The surface this minibinder covers is mostly loops, with a little helix and strand, and it mixes exposed proline and phenylalanine rings with charged and polar side chains. It belongs to a DUF6932 family protein from Dolichospermum circinale, and the binder lays two helices across it. All structures and outcomes here are model predictions, so experiments might tell a different story.

Target sequence: MIFTFNQNGNLLPGIHLTNWEEIEEYLAYNKRRKNLLSGLKQGCEILKQCGCHRIYIGGSFVTTKRLPNDFDVCWEDDEVDFKLLKELDPVLHPSSRRSAQKNKYGWEFSIANNTFEDPFTTCLEFFQQDRNGNIKGIVVVDL

Starting binder: MTLPEQILAYKYRLEELAIRMERIRENPNATGEEREEFDRLFAESRRVRSQLARAKAELAAQQ

Folding the sequences together gives this model.
Amino acid sequence: MIFTFNQNGNLLPGIHLTNWEEIEEYLAYNKRRKNLLSGLKQGCEILKQCGCHRIYIGGSFVTTKRLPNDFDVCWEDDEVDFKLLKELDPVLHPSSRRSAQKNKYGWEFSIANNTFEDPFTTCLEFFQQDRNGNIKGIVVVDL
Amino acid sequence: MTLPEQILAYKYRLEELAIRMERIRENPNATGEEREEFDRLFAESRRVRSQLARAKAELAAQQ
């Protein structure tokens, strides 16, 4: 099994490479998680069509929490066509409110290298911390 | 300006841009002019992120 959780229910520190098949098999074990995965894959398919090659999945979905309640994904934008993204689905465009993304897909989509809360922390770095600031693991999927 | 000072300046510029973009993003009544401003701020933020990445790579290469 590729997913190793500590006693707090978090992935061990690091960025763990996985794929949709492993996520579905080992993380999508109930209806709540299956619905979350479905929404995530729909949003990621649009990002892929626009040139996104990699996404990072964080939040309680990648923990032992049976009913996840925070749904964070970040994506690499360096090769993304933002004009095409706005045409295909403006909800995923960075100008869209995060609540609109959550309503449509069940997830908040953030650009991985954007700053988060301060100039010293990226979204990708922030998602590798628990609420006490301790380091936790995150997963990565190549699209 | 030294590479560490440049890196810090880029990070603060990115935060400034993010604050301005968030203000527009969270306004459901943003005008077309404000949405155009968002696009200009976003384009600048991407350029600054590229500058930051290059500066970080240059600093790492000095070690």
């Amino acid at each position: 099994m590729i997913f190793t959780f500590n006693q707090n229910g978090n992935l061990l520190p690091g960025i763990h490479l996985t794929n949709w098949e492993e996520i579905e098999e080992y993380l999508a074990y109930n209806k709540r998680r299956k619905n979350l995965l479905s929404g995530l894959k729909q949003g990621c398919e649009i990002l892929k069509q626009c040139g996104c090659h990699r996404i990072y999945i964080g939040g309680s979905f990648v923990t032992t929490k049976r009913l996840p309640n925070d749904f964070d994904v970040c994506w690499e934008d360096d090769e993304v066509d933002f004009k095409l993204l706005k045409e295909l689905d403006p909800v995923l465009h960075p100008s869209s409110r995060r609540s609109a993304q959550k309503n449509k897909y069940g997830w908040e989509f953030s650009i991985a290298n954007n700053t988060f809360e301060d100039p010293f922390t990226t979204c990708l770095e922030f998602f590798q911390q628990d609420r006490n600031g301790n380091i936790k693991g995150i997963v990565v999927v190549d699209l | 300006m030294t590479l560490p000072e440049q890196i810090l300046a880029y990070k603060y510029r990115l935060e400034e841009l993010a604050i301005r973009m968030e203000r527009i993003r969270e306004n459901p009544n943003a005008t077309g002019e404000e949405r155009e401003e968002f696009d200009r701020l976003f384009a600048e933020s991407r350029r600054v992120r590229s500058q930051l990445a290059r500066a970080k790579a240059e600093l790492a290469a000095q070690q």

Each step changes the parent, the best design so far. Below, residues numbered up to 63 are the binder's, and those from 77 upward are the target's.

What happens with Leu8→Glu and Glu26→Tyr, when the first helix's Leu8 rests on the target's Phe120 and Glu26 forms a salt bridge with Arg97? The design ranks worse. Glu8 only grazes Phe120, Tyr26 lies against Arg97 without pairing charges, and Tyr12 loses its contacts. Either change could be responsible.

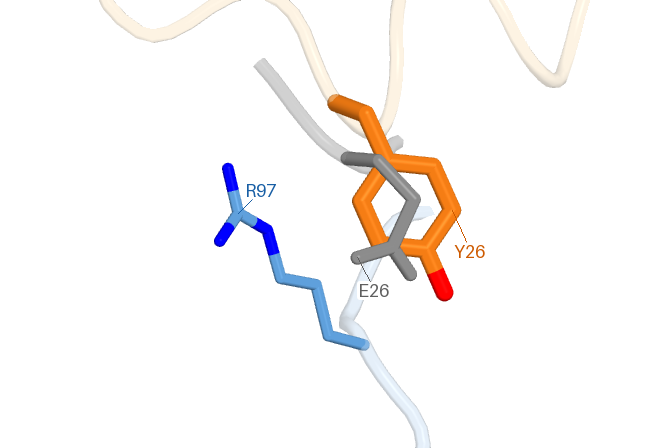
Glu26→Tyr beside Arg97, with the old side chain gray, the new one orange and the target's residues blue. Each close-up shows one of several predicted models, with close polar atoms joined by dashes; some don't hold up in repeat predictions, and the text doesn't count them.

Arg25 hydrogen-bonds to the Pro94 backbone and lies along Ser96 and Arg97, near the like-charged Arg98. How does Arg25→Gln fare with Glu26→Trp next door? The pair comes out behind in the prediction. Gln25 bonds to the backbones of Pro94 and Ser96, and Trp26 leans on Arg97, but the Glu26–Arg97 and Glu22–Arg98 salt bridges disappear, which may outweigh those gains.

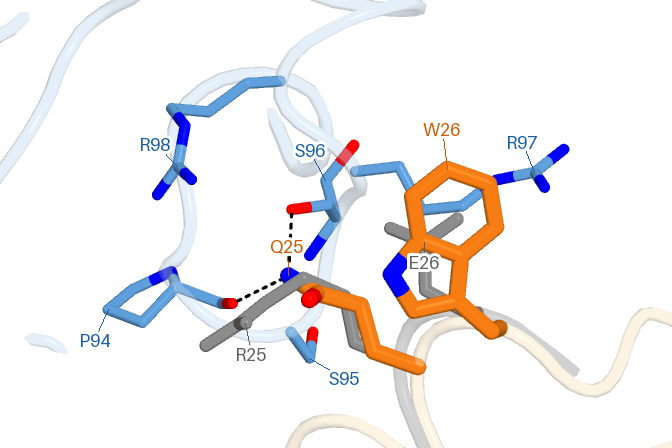
Arg25→Gln and Glu26→Trp with target residues Pro94 to Arg98.

What does Tyr12→Gln do to a position that sits against Pro119 and Phe120? It gives a poorer predicted binder. Gln12 finds no lasting contact, and Lys11 loses Pro119. The target's rings probably suit an aromatic neighbor better than a flexible amide.

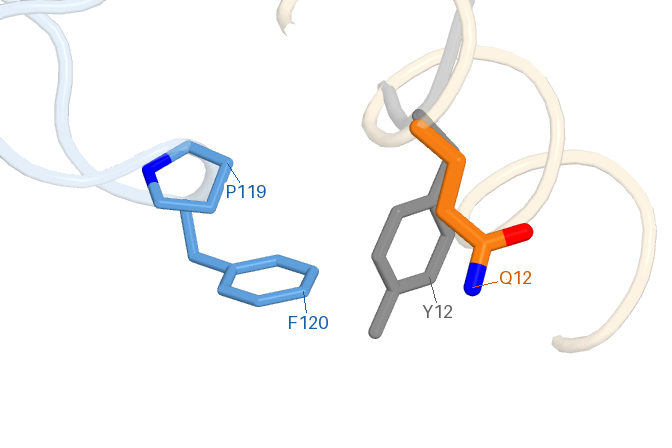
Tyr12→Gln near Pro119 and Phe120.

Suppose Tyr12→Arg is combined with Phe42→Tyr, in the second helix, where Phe42 meets Phe82, Pro94 and Ile111? This underperforms in silico. Arg12 leaves Pro119 and Phe120, while Tyr42 gains a hydrogen bond to Asp77 but loses Ile111. Both changes give up nonpolar contact, a plausible cost.

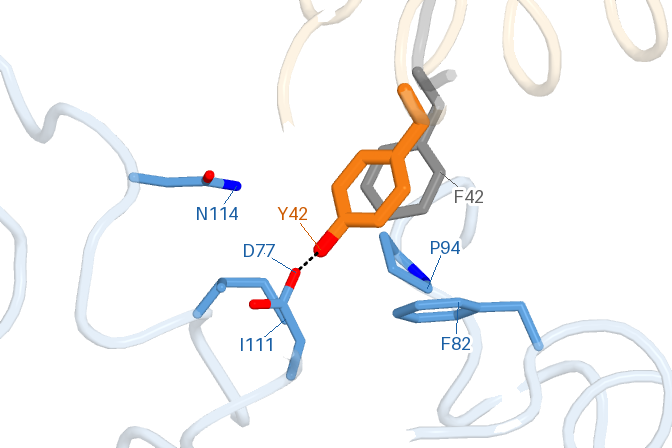
Phe42→Tyr among Asp77, Phe82, Pro94 and Ile111.

Lys11 also lies against Pro119 and Phe120, so what comes of Lys11→His? The design ranks better and becomes the parent. His11 keeps both contacts and adds a hydrogen bond to the Pro119 backbone. Its compact ring seems to supply a packing surface and a well-placed polar group at once.

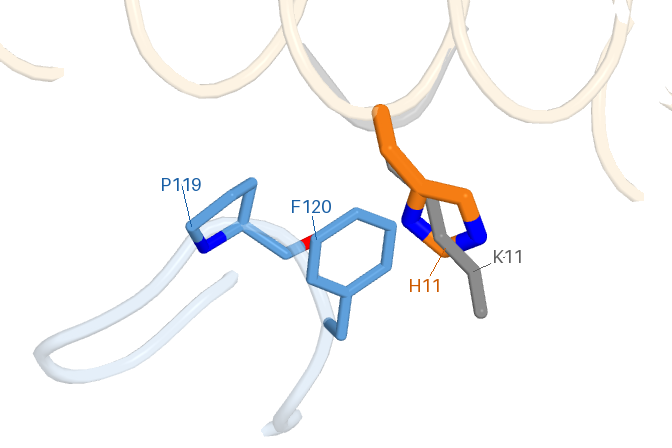
Lys11→His beside Pro119 and Phe120.

What if His11→Lys undoes that change while Glu15→Tyr replaces a residue now touching only Pro119? The ranking is about the same, and the parent stays. Lys11 loses the backbone bond and Phe120, whereas Tyr15 spreads over Thr115, Glu117, Asp118 and Pro119 and bonds to the Glu117 backbone. A gain at position 15 probably offsets the loss at 11.

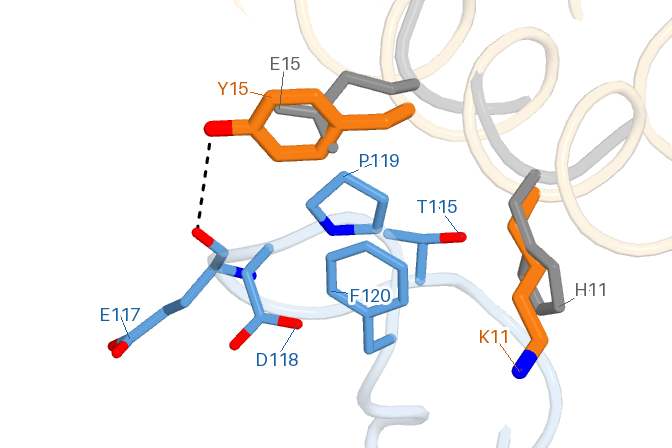
Glu15→Tyr and His11→Lys with Thr115 and Glu117 to Phe120.

Does Arg25→Tyr matter, given the arginine's bond to Pro94 and its contacts from Ser95 to Arg97? The prediction is essentially level. Tyr25 settles against Ser95 and Arg98, and relief from charge repulsion may balance the lost hydrogen bond. Arg25 stays.

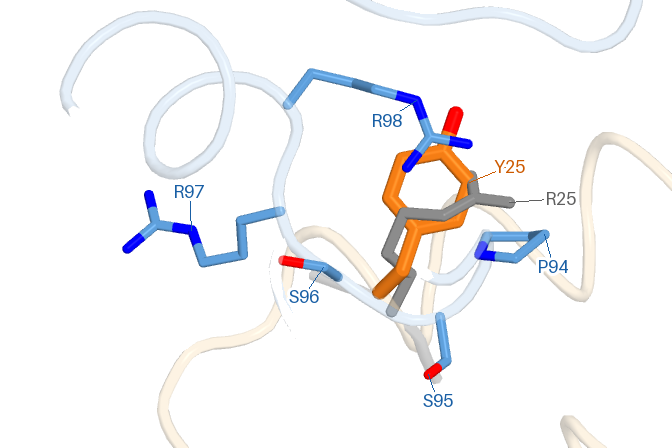
Arg25→Tyr with target residues Pro94 to Arg98.

How about Glu15→Leu alone, where the glutamate reaches just Pro119? This step comes out ahead in the prediction and is carried forward. Leu15 contacts Thr115, Glu117, Asp118 and Pro119, and Glu26 picks up a bond to the Arg98 backbone. Leucine likely helps by covering more of the loop while removing a negative charge from beside acidic target residues.

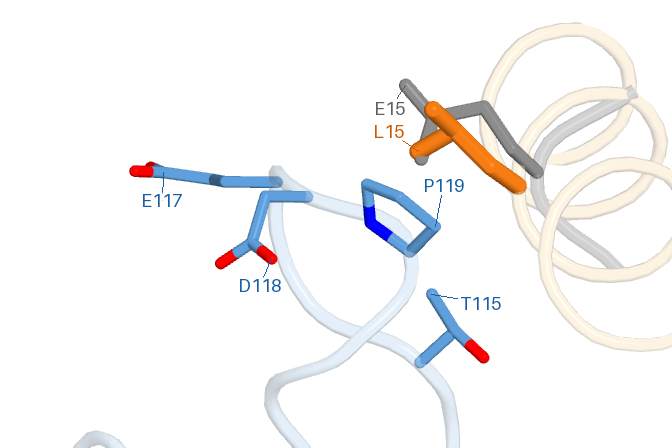
Glu15→Leu beside Thr115, Glu117, Asp118 and Pro119.

With His11 bonded to Pro119 and Phe42 set among Phe82, Pro94 and Ile111, what do His11→Tyr and Phe42→Leu bring? The result ranks worse. Tyr11 retains only Phe120, Leu42 misses Ile111, and Leu15 loses Thr115 and Asp118. With both helices affected, this step cannot separate the causes.

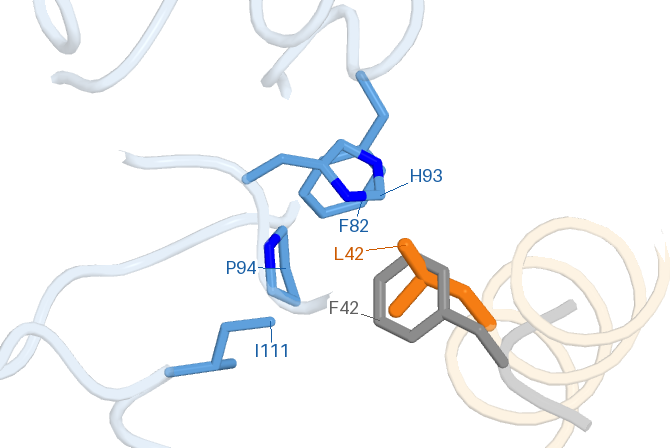
Phe42→Leu among Phe82, His93, Pro94 and Ile111.

Arg49 forms a salt bridge with Asp77, rests on Asn113 and hydrogen-bonds to Asn114. What follows from Arg49→Thr? A poorer predicted binder results. Thr49 merely brushes Asn113; it carries no charge and is presumably too short to serve this polar cluster.

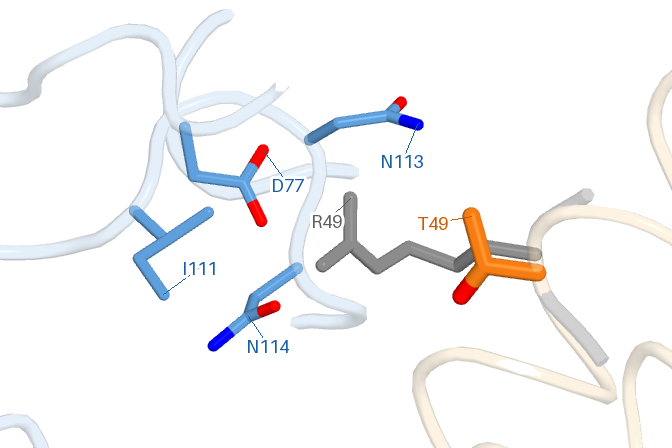
Arg49→Thr near Asp77, Asn113 and Asn114.

What does His11→Tyr do on its own, at the contact with Pro119 and Phe120? It ranks far worse. Tyr11 touches Phe120 but loses Pro119 and the backbone bond, and Leu15 again gives up Thr115 and Asp118. The larger ring may disturb how the loop seats. The contacts do not clearly explain why the drop is smaller alongside Phe42→Leu.

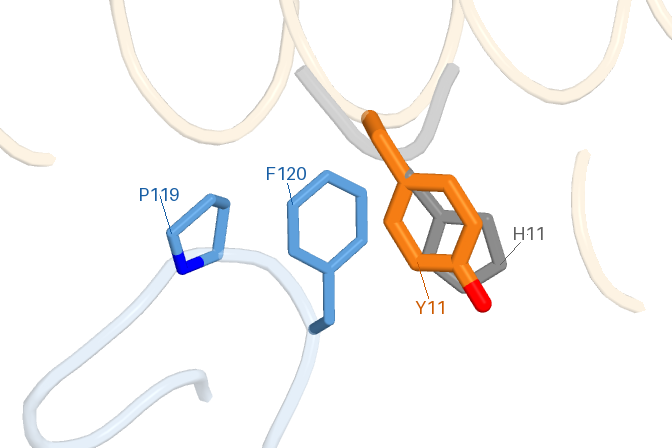
His11→Tyr beside Pro119 and Phe120.

Leu14 makes only glancing contact with Thr115 in this parent, so does Leu14→Met shift anything? The two designs rank about equally, and leucine stays. Met14 skims Thr115 just as lightly, suggesting a position at the edge of the interface.

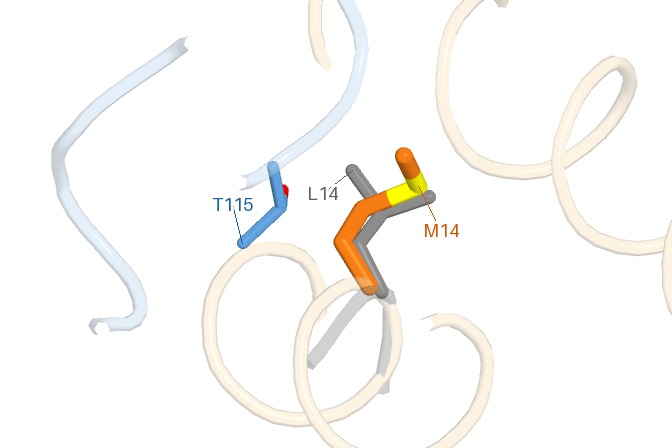
Leu14→Met near Thr115.

Arg46 holds Asp77 by a salt bridge and a backbone bond and leans on Phe82, while Arg49 spans Asp77, Asn113 and Asn114. Where do Arg46→Pro and Arg49→Met leave the design? It comes out behind in the prediction. Pro46 has no stable contact, and Met49 hardly reaches the asparagines. Both salt bridges are gone, and proline may also strain the helix.

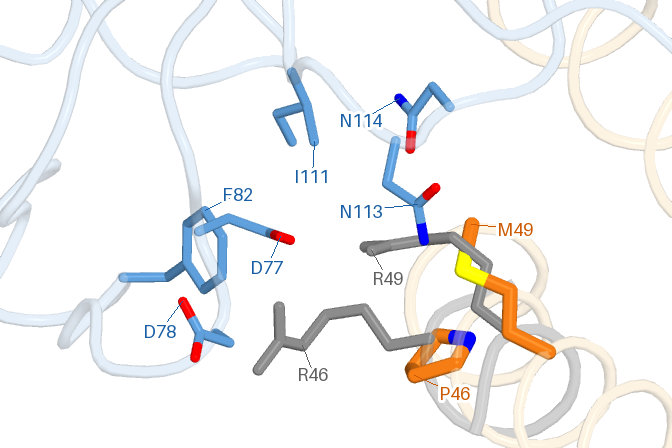
Arg46→Pro and Arg49→Met with Asp77, Phe82, Asn113 and Asn114.

What is the effect of Leu15→Val, where leucine covers Thr115 and Glu117 through Pro119? The variant underperforms in silico. Val15 reaches only Pro119, so being nonpolar is apparently insufficient here without the length to span the loop.

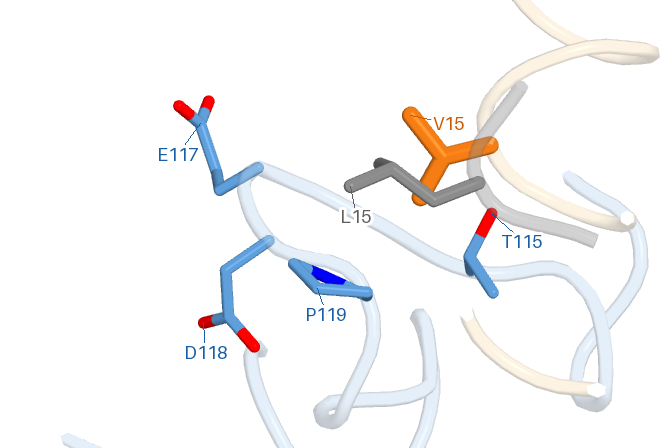
Leu15→Val beside Thr115, Glu117, Asp118 and Pro119.

How does His11→Tyr, at the Pro119 hydrogen bond, combine with Leu14→Ala, at the faint Thr115 contact? This is a far poorer predicted binder. Ala14 still grazes Thr115, and Tyr11 touches both Pro119 and Phe120 but makes no backbone bond. Since tyrosine alone fares similarly, it is the likely cause.

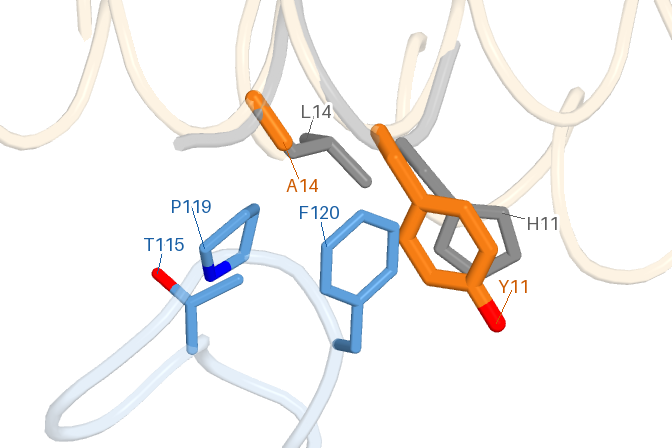
His11→Tyr and Leu14→Ala with Thr115, Pro119 and Phe120.

Glu22 pairs with Arg98, so what happens on Glu22→Trp? The ranking hardly moves, and the parent is kept. Trp22 makes no lasting contact, and Glu26 loses contacts too. This salt bridge seems dispensable, perhaps because water competes for such charges.

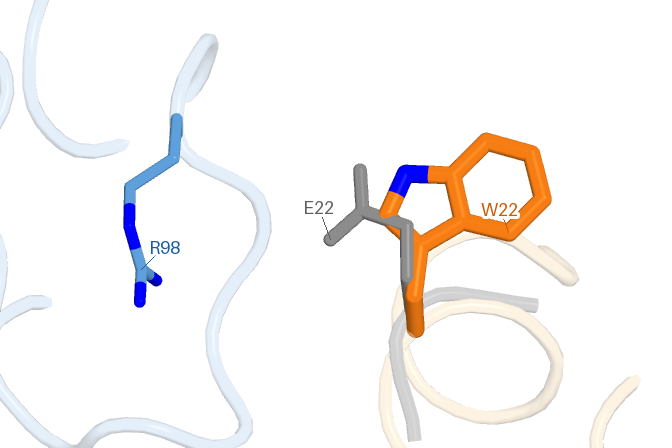
Glu22→Trp near Arg98.

And His11→Val, in place of the ring that meets Pro119 and Phe120? It ranks worse. Val11 touches both, but its side chain cannot hydrogen-bond, and Tyr12 loses its hold on them. Lysine, tyrosine and valine all lack histidine's backbone bond, which supports that bond as part of its advantage.

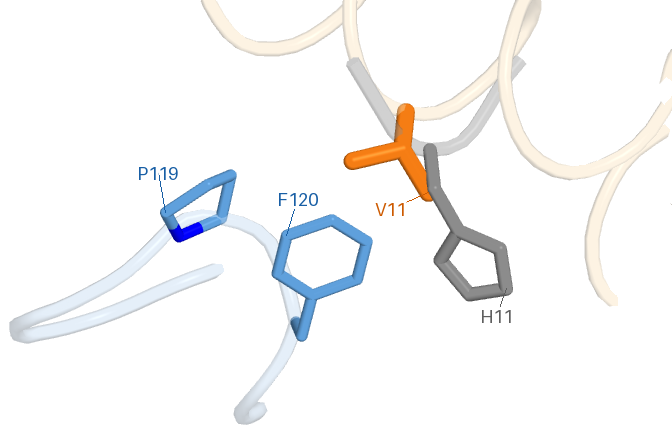
His11→Val beside Pro119 and Phe120.

Tyr12 rests on Pro119 and Phe120, and Phe42 on Phe82, Pro94 and Ile111. How do Tyr12→Val and Phe42→Ile compare? Together they underperform in silico. Val12 scarcely reaches Pro119, and Ile42 loses Ile111. These smaller, branched side chains probably cannot fill the space the rings occupy, though their separate costs are unknown.

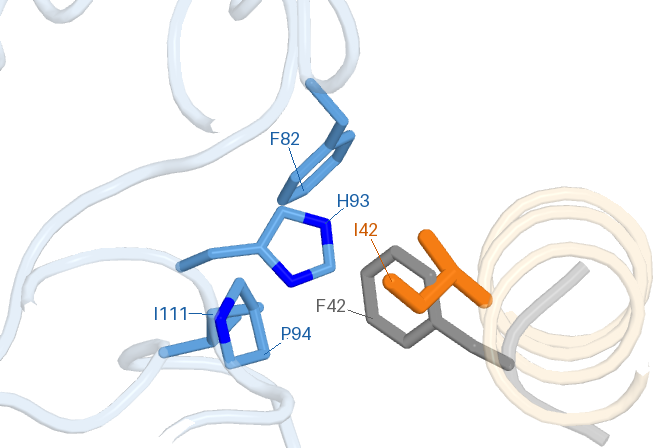
Phe42→Ile among Phe82, His93, Pro94 and Ile111.

What about Phe38→Trp with Ser45→Asn, where Phe38 lies on Pro94 and Ser95 and Ser45 has no regular partner? The pair comes out ahead in the prediction and is kept. Trp38 extends the contact to His93, Asn45 hydrogen-bonds to Asn114, and Arg49 adds a bond to Asn113, although Arg46 lets go of Asp77. The broader ring, the new polar contacts or both could account for the gain.

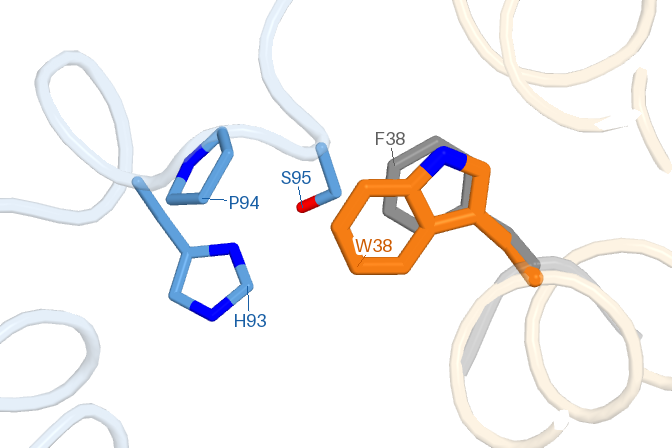
Phe38→Trp beside His93, Pro94 and Ser95.

That design is the best overall. It carries Lys11→His, Glu15→Leu, Phe38→Trp and Ser45→Asn, ranks far better than the start, and has a confidently predicted interface.

Final binder: MTLPEQILAYHYRLLELAIRMERIRENPNATGEEREEWDRLFAENRRVRSQLARAKAELAAQQ

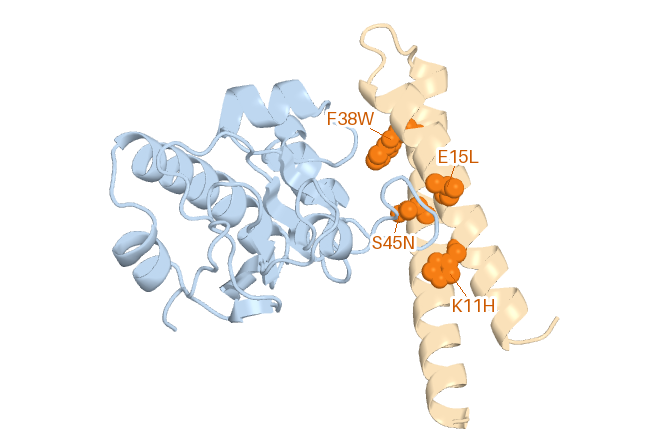
The final complex, with the target pale blue, the binder pale orange and side chains that differ from the start as orange spheres.

On the binder's first helix, the predictions favor a close fit to the target loop from Thr115 to Phe120. That means histidine at 11 to bond with the Pro119 backbone, an uncharged side chain with leucine's reach at 15, and tyrosine at 12, with Leu8 nearby on Phe120. Positions 14, 22 and 25 look more tolerant.

On the second helix, they favor phenylalanine at 42 against Phe82 and Ile111, though it is only ever changed alongside another residue, and arginine at 49 for Asp77 and the asparagines. Trp38 and Asn45 are favored as a pair. The changes to avoid, by these predictions, are tyrosine at 11 above all, short side chains at 15 or 49, loss of the ring at 12, and probably proline within the helix.